# Nanobody substitutions against a DUF2293 protein

The surface this nanobody covers is a mostly helical patch on a DUF2293 domain-containing protein from Hyphomicrobiales. Two adjacent phenylalanines lie within it, with a leucine and a loop tyrosine to one side and aspartates farther along the helix. All structures and binding outcomes here are computed predictions, not measurements.

Target sequence: MTTKRQQAIAKALTSTIPRVPYFDAEAIRGAAGSRRMRDLPPATALWLAAVAYIRHAHTDYDTLLDDGYGRDAARFFVVDAINDVLDRWGATRRLEPDATDEGDDLASGRIDDDQE

Starting nanobody: ELQLVESGGGLVQAGGSLTVSCAASGRVSGINNIGWSRQAPGKERELVAGITSEGSLKYADTVKGRFTISRDNAKNTLYLQMNSLKPEDTAMYYCAAMAKLFTGVDTLYWGQGTQVTVSG

Co-folded model of the target and the binder:
């Protein structure tokens, strides 16, 4: 059973990253539809979820953090890798290199009282 | 592979200026993000300034207005012009680049660093 919010997220996914692989799409929809993101507009929740997912699953971001880079450095060094993934998925948006990390902890699930 | 060699570090009095350089050589499929990071003893390696593959610039808040990053593609050299230097800018400065290998793998490269010491 699919709610209207879940339908809106699915439409945003298809319009934003139309060539995302099935298993990546499943994870992104789940994160965008999470309780943590319920107060965000669906397209905003989808975008933040997609960016956070790619960063952790398809780049060396977590490895850079483990190697002692600060978050700003690690985010900077993987921006082009994120945009390469977005390009392969047909994305209509790109990640800007000076984007703040607002919502990053929320979207990534790194700090969440509802998720363990 | 990519090789990065920093130079131009040294001892400078507070309020002074210094330019550090990073010469890049080697064969990679492409260079994505490139930039300067710095590390003081006991601290994380923090971003100072960077340039994306599309030419967009990013600066740490602590250096905005004082530092300028630039790149000379003809010389394969990255520069960091540092003005109004403060003792807290004292650190080892590393040039770093996220480069794509011909295998398609992204790999971070960095040099051995150049020491900048600001006295006074």
């Amino acid at each position: 059973m699919t709610t209207k919010r879940q339908q809106a997220i699915a439409k945003a996914l298809t319009s934003t990253i139309p060539r995302v692989p099935y298993f990546d799409a499943e994870a992104i929809r789940g994160a965008a539809g999470s309780r943590r993101m319920r107060d965000l507009p669906p397209a905003t929740a989808l975008w933040l979820a997609a960016v956070a997912y790619i960063r952790h699953a398809h780049t060396d971001y977590d490895t850079l953090l483990d190697d002692g880079y600060g978050r700003d450095a690690a985010r900077f060094f993987v921006v082009d890798a994120i945009n390469d993934v977005l390009d392969r998925w047909g994305a209509t948006r790109r990640l800007e290199p000076d984007a703040t990390d607002e919502g990053d902890d929320l979207a990534s699930g790194r700090i969440d009282d509802d998720q363990e | 592979e990519l090789q990065l060699v920093e130079s131009g570090g040294g001892l400078v009095q507070a309020g002074g200026s210094l330019t550090v350089s990073c010469a890049a050589s080697g064969r990679v499929s492409g260079i994505n993000n490139i930039g300067w990071s710095r590390q003081a003893p006991g601290k994380e390696r923090e971003l100072v300034a960077g340039i994306t593959s599309e030419g967009s610039l990013k600066y740490a808040d602590t250096v905005k207005g004082r530092f300028t990053i630039s790149r000379d593609n003809a010389k394969n050299t990255l520069y960091l012009q540092m003005n109004s230097l403060k003792p807290e800018d004292t650190a080892m400065y590393y040039c770093a680049a996220m480069a794509k290998l011909f295998t398609g793998v992204d790999t971070l490269y960095w040099g051995q660093g150049t020491q900048v010491t600001v006295s006074g």

Each variant is built on, and compared with, the incumbent, meaning the best design so far. Substitutions are always in the binder.

## L108F

Binder Leu108, in CDR3, rests against target Leu64, Tyr69 and Phe77. With L108F, predicted binding improves, and the variant becomes the incumbent. Phenylalanine keeps the same partners and probably fills this hydrophobic patch more fully. Elsewhere, binder Asn33 loses its contacts with target Asp80.

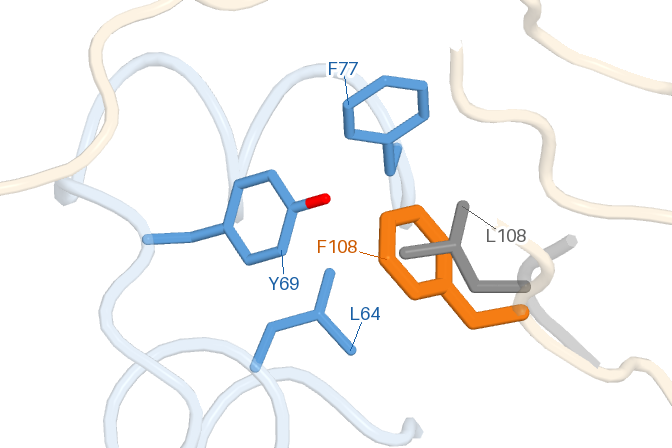
L108F, with the old side chain gray, the new one orange, and target Leu64, Tyr69 and Phe77 blue. Here and below, any dashes link polar atoms that lie close in one sampled model; the discussion ignores those that don't recur across predictions.

## T52M, S53H, K58M and F108V

In CDR2, binder Thr52 touches target Pro97, Ser53 hydrogen-bonds to target Asp80, and Lys58 lies against target Phe76. Binder Phe108 covers the hydrophobic patch. This variant is predicted to underperform the incumbent by a wide margin.

Both methionines touch target Phe76, but His53 lacks the hydrogen bond, Val108 misses target Tyr69, and binder Glu54 loses its salt bridge to target Arg94. Any of these losses could contribute.

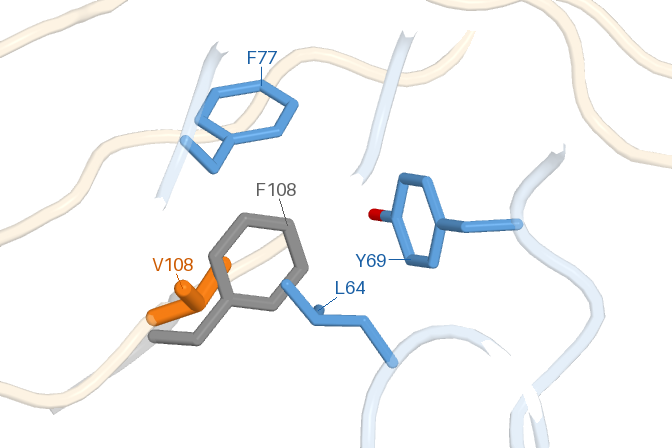
F108V beside target Leu64, Tyr69 and Phe77.

## N32H, T52M, S53R and E54Y

Binder Asn32 and Ser53 contact target Asp80, Thr52 meets target Pro97, and Glu54 pairs with target Arg94. The prediction for these substitutions is a probable wash, so the incumbent stays. Arg53 forms a salt bridge with target Asp84 and Met52 reaches target Phe76, perhaps offsetting the salt bridge that Tyr54 cannot make.

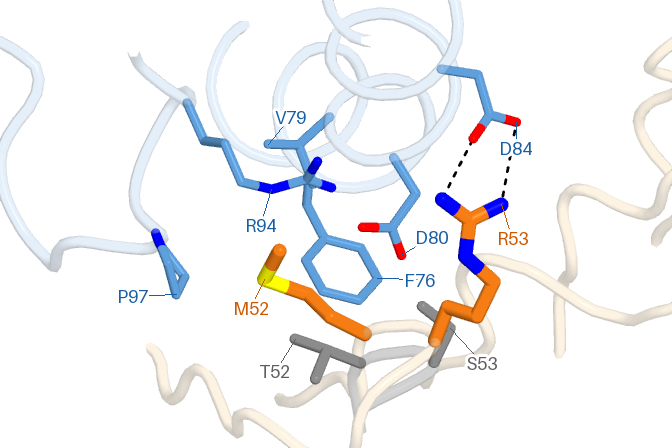
T52M and S53R among target Phe76, Val79, Asp80, Asp84, Arg94 and Pro97.

## F108Y

F108Y adds a hydroxyl to the binder ring that contacts target Leu64, Tyr69 and Phe77. The modelled grip loosens. Tyrosine keeps target Leu64 but leaves both aromatic partners, instead touching target Asp60 and Thr63 and hydrogen-bonding to Asp67. Satisfying the hydroxyl seems to draw the ring away from better packing.

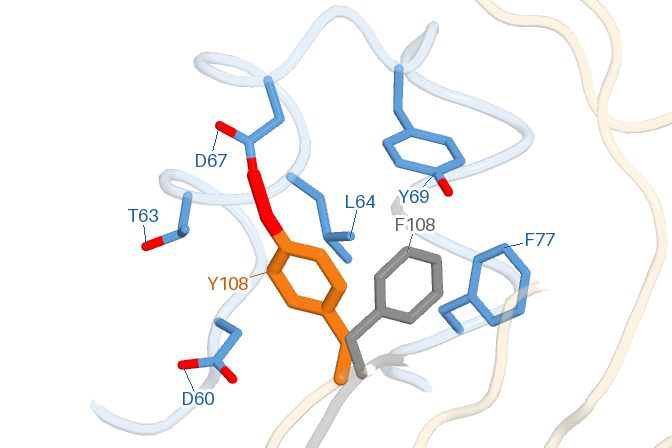
F108Y with target Asp60, Thr63, Leu64, Asp67, Tyr69 and Phe77.

## I34P and S53G

Binder Ile34 grazes target Phe76 and Phe77, while Ser53 hydrogen-bonds to target Asp80. With I34P and S53G, predicted binding worsens. Gly53 bonds to that aspartate through its backbone, and Pro34 stays marginal to the interface. The contacts explain little, although proline and glycine could both disturb the local backbone.

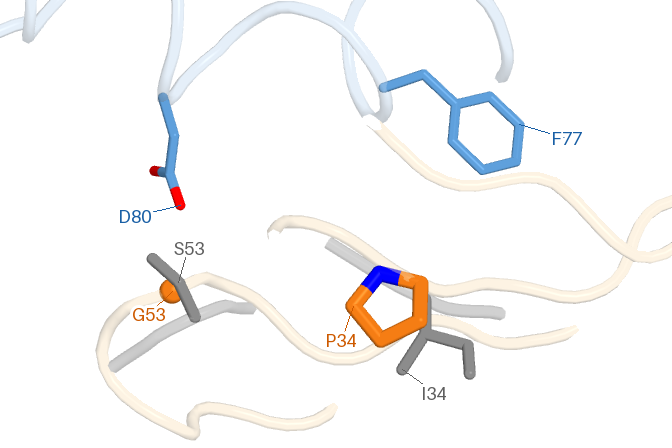
S53G and I34P near target Phe77 and Asp80.

## G50M

Binder Gly50, in CDR2, makes only glancing contact with target Phe76. The G50M variant's computed binding falls far below the incumbent's. The complex cannot be modelled reliably, so there are no new contacts to interpret. One possibility is that the absence of a side chain here leaves room for the target's ring.

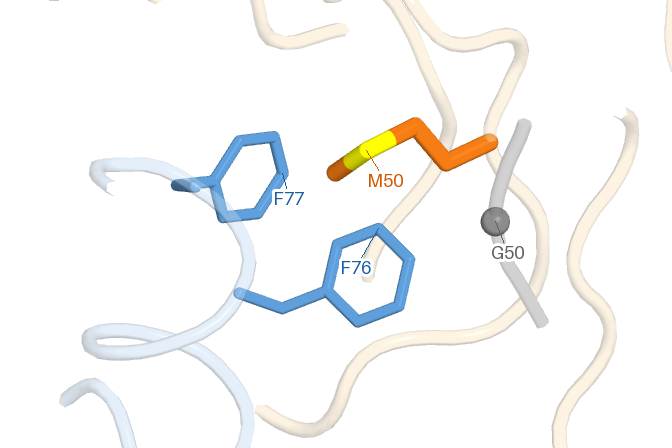
G50M with target Phe76 and Phe77.

## G35A and D106G

Binder Gly35 brushes target Phe77, and binder Asp106 sits near the like charge of target Asp84. The prediction for G35A with D106G is a probable impairment. Ala35 contacts target Phe76 and Phe77, and Gly106 removes the charge conflict, so the contacts do not explain the result. Crowding by the methyl group or a more flexible CDR3 might.

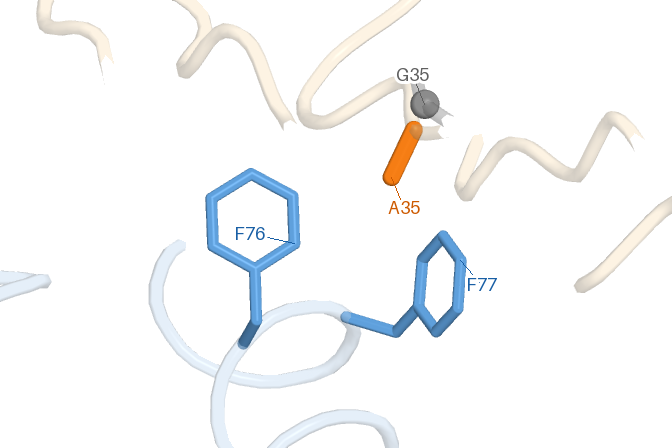
G35A beside target Phe76 and Phe77.

## N33Y and D106W

Binder Asn33 lies against target Phe76 and hydrogen-bonds to its backbone, while Asp106 neighbours target Asp84. N33Y and D106W greatly loosen the predicted grip. Trp106 touches target Ala81 and hydrogen-bonds to target Asp84, but Tyr33 finds no lasting partner. Losing the bond to the target's backbone may outweigh whatever tryptophan adds.

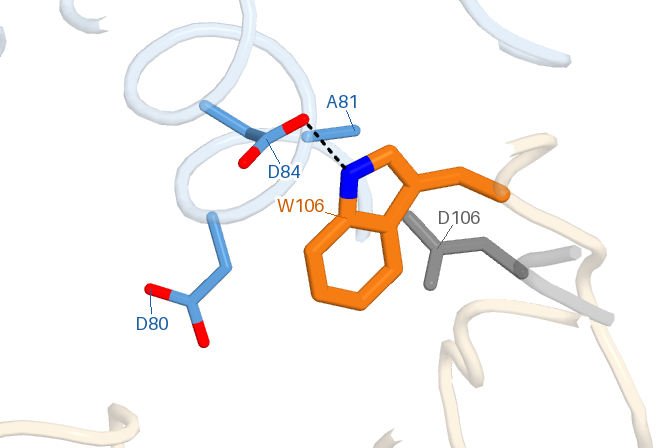
D106W with target Asp80, Ala81 and Asp84.

## N32V, I51V, A96L and D106S

Binder Asn32 touches target Asp80, Ile51 skims target Phe76, Ala96 meets target Phe77, and Asp106 lies near target Asp84. With these substitutions, predicted binding worsens sharply.

Leu96 extends to target Leu64 and Tyr69, while binder Phe108 loses that tyrosine. The two side chains may be competing for one patch, though A96L is not tested alone.

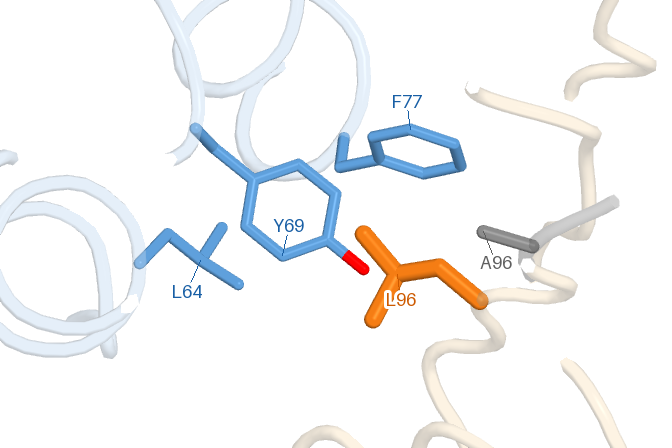
A96L beside target Leu64, Tyr69 and Phe77.

## K58Y and M98I

Binder Lys58 and Met98 lean on target Phe76 and Phe77, respectively. The variant is expected to underperform the incumbent severely. No dependable binding geometry emerges, leaving the cause open. A bulky ring or a branched side chain may fit the phenylalanines less easily than the flexible originals.

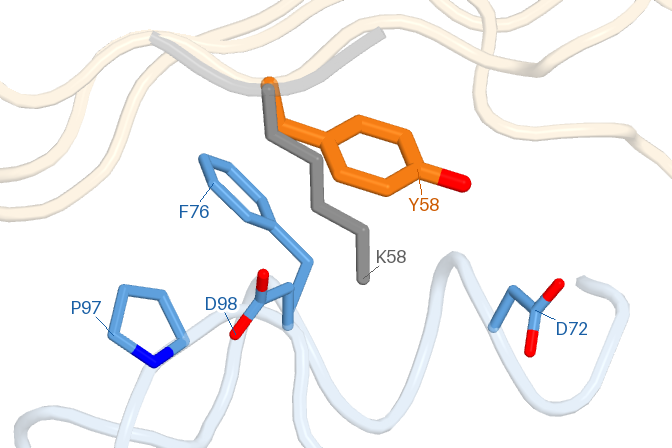
K58Y with target Asp72, Phe76, Pro97 and Asp98.

## N32G and D106Y

Binder Asn32 rests on target Asp80, and Asp106 holds a negative charge near target Asp84. The prediction for N32G with D106Y is a probable improvement, and both enter the incumbent.

Tyr106 lies across target Asp80, Ala81 and Asp84, while Gly32 scarcely reaches the target. Binder Asn33 regains its backbone hydrogen bond to target Asp80, and binder Met98 meets target Val78. Exchanging repulsion for a broad ring contact plausibly helps, but the glycine may share the credit.

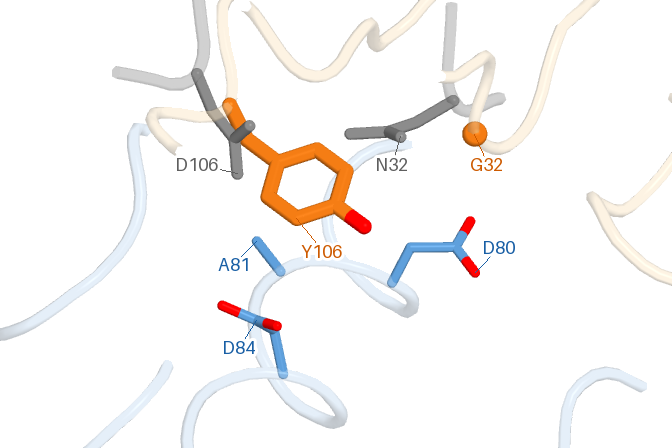
D106Y and N32G with target Asp80, Ala81 and Asp84.

## T52N, S53N, K100H and Y106P

Binder Thr52 and Ser53 contact target Pro97 and Asp80, respectively. Binder Lys100 forms a salt bridge with target Asp84, and Tyr106 covers the same acidic stretch. These substitutions loosen the modelled grip.

The asparagines retain their predecessors' partners, but His100 offers only a hydrogen bond and Pro106 touches only target Ala81. Binder Lys58 also leaves target Phe76. Reduced charge pairing and coverage are both plausible causes.

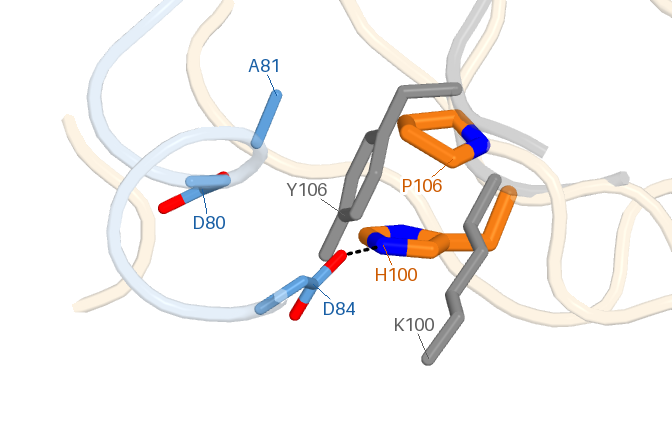
Y106P and K100H with target Asp80, Ala81 and Asp84.

## N33R and Y106W

Binder Asn33 hydrogen-bonds with target Phe76 and Asp80, and Tyr106 spans target Asp80, Ala81 and Asp84. With N33R and Y106W, predicted binding holds, and the incumbent is retained.

Unlike tyrosine at position 33, arginine preserves the bond to the target's backbone, and it also reaches target Phe77 and Val79. Trp106 adds a hydrogen bond to target Asp84. Binder Thr52 and Met98 lose target Pro97 and Val78, respectively, which may cancel the gains.

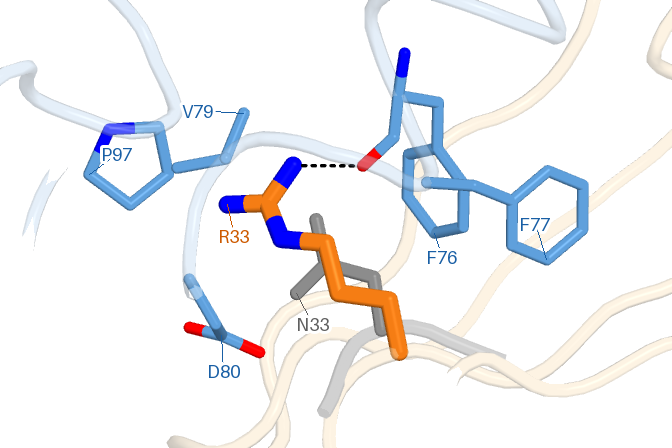
N33R among target Phe76, Phe77, Val79, Asp80 and Pro97.

## I34W and A96V

Binder Ile34 lightly touches target Phe76 and Phe77, and binder Ala96 sits against the latter. The variant's predicted binding trails the incumbent's. Both new residues keep the old partners, but binder Glu44 and Arg45 lose target Gly70, and Asn33 loses its backbone bond to target Asp80. The added bulk may shift how the nanobody sits.

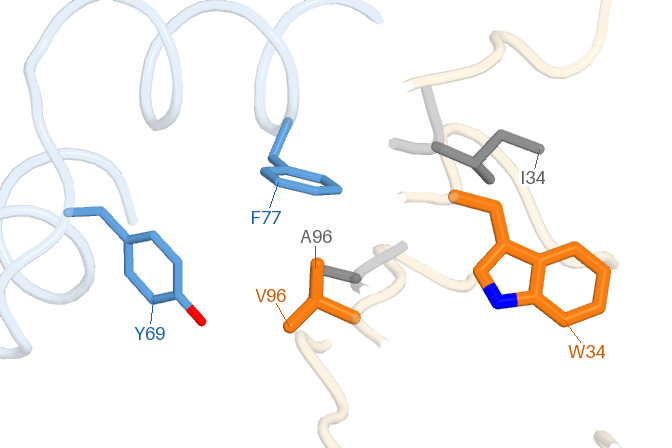
A96V and I34W near target Tyr69 and Phe77.

## F108E

Binder Phe108 occupies the patch formed by target Leu64, Tyr69 and Phe77. The prediction for F108E is a probable impairment, and a large one. Glutamate hydrogen-bonds to target Tyr69 but loses Phe77. That bond is unlikely to repay the cost of moving a charge from water onto a hydrophobic surface.

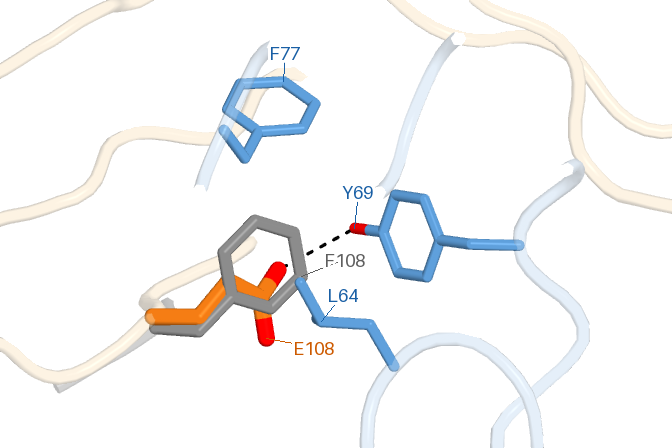
F108E beside target Leu64, Tyr69 and Phe77.

## S56K

Binder Ser56, in CDR2, has no persistent contact with the target. S56K leaves the predicted grip about as it was and is not carried forward. Lysine finds no stable partner either, suggesting that positive charge does little unless it is placed to pair with an acidic residue.

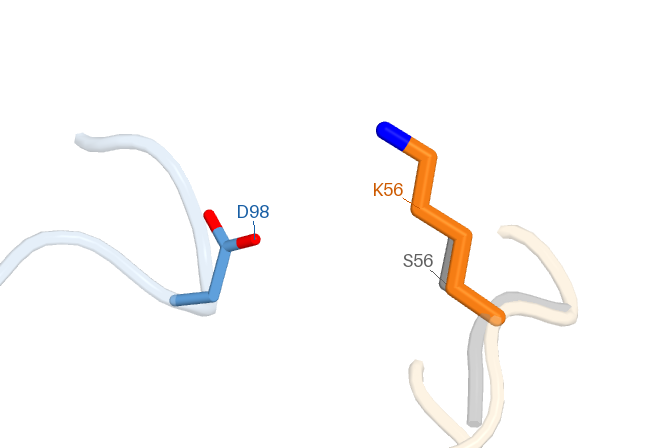
S56K with target Asp98.

## I34L, S56G, Y106L and F108L

Binder Ile34 grazes the target's phenylalanines, Ser56 stands clear, Tyr106 covers the acidic stretch, and Phe108 fills the hydrophobic patch. With these substitutions, computed binding worsens greatly.

Leu106 misses target Asp80, and binder Met98 loses target Val78. Leu108 keeps the same partners but reverses a substitution favored on its own. Less complete packing by CDR3 probably contributes, although effects from positions 34 and 56 cannot be excluded.

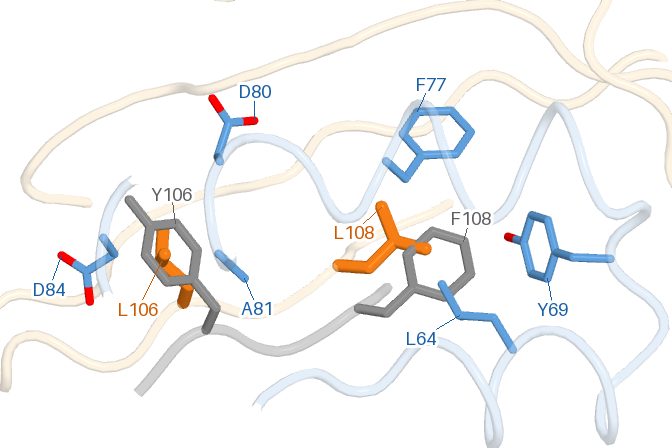
F108L and Y106L with target Leu64, Tyr69, Phe77, Asp80, Ala81 and Asp84.

## S29A, A97Y, Y106W and F108M

Binder Ser29 makes no lasting contact, and Ala97 just brushes target Phe77. Binder Tyr106 and Phe108 cover the acidic stretch and the hydrophobic patch. This variant is predicted to outperform the incumbent and replaces it.

Trp106 lies on target Asp80 and Ala81 and hydrogen-bonds to Asp84, while Met108 retains target Leu64, Tyr69 and Phe77. Neither Ala29 nor Tyr97 engages the target steadily, and binder Met98 loses target Val78. Flexible methionine may fit well alongside tryptophan, or Tyr97 may shape CDR3, but no single substitution can be credited.

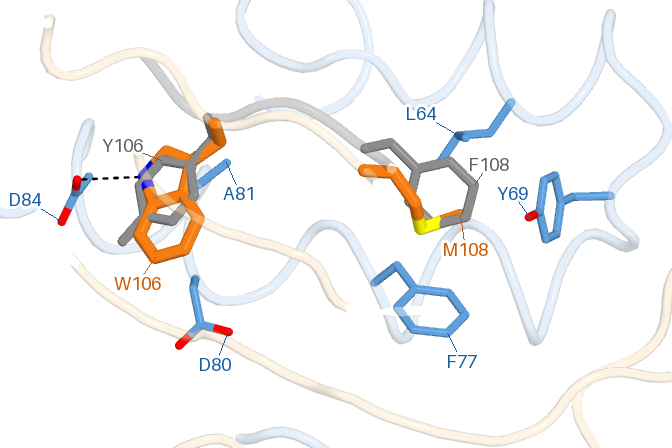
Y106W and F108M with target Leu64, Tyr69, Phe77, Asp80, Ala81 and Asp84.

## S29A, N32G, A97Y, D106W and L108M together

The best design overall carries these substitutions relative to the starting nanobody. It is predicted to bind far better than the start, and its interface is modelled with confidence.

Final nanobody: ELQLVESGGGLVQAGGSLTVSCAASGRVAGIGNIGWSRQAPGKERELVAGITSEGSLKYADTVKGRFTISRDNAKNTLYLQMNSLKPEDTAMYYCAYMAKLFTGVWTMYWGQGTQVTVSG

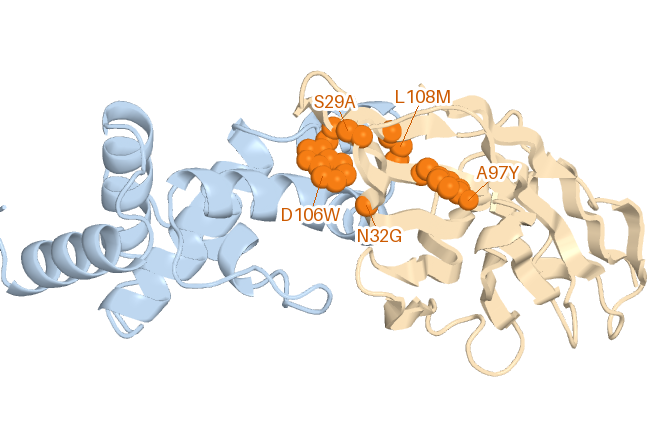
The final complex, with the target pale blue, the binder pale orange, and side chains that differ from the start as orange spheres.

## What this target wants from a binder

The predictions favor close packing around target Phe76 and Phe77, supplied by binder Asn33, Leu47, Lys58, Ala96 and Met98. Position 33 appears to need a side chain that can hydrogen-bond to the target's backbone, as asparagine and arginine do. In the framework, binder Glu44 and Arg45 hold the target loop from Gly68 to Gly70, though neither is varied.

At binder position 108, the predictions favor a sizeable nonpolar side chain that spans target Leu64, Tyr69 and Phe77: phenylalanine, or methionine in the final combination. Along target Asp80, Ala81 and Asp84, the favored designs put tyrosine or tryptophan at binder position 106, together with Gly32, a hydrogen bond from Ser53 and a salt bridge from Lys100.

The predictions argue against glutamate or tyrosine at binder position 108 and against methionine in place of Gly50. Less firmly, because the evidence comes from combined substitutions, they also discourage enlarging binder Gly35 or Ala96, replacing Ile34, or introducing proline at the interface.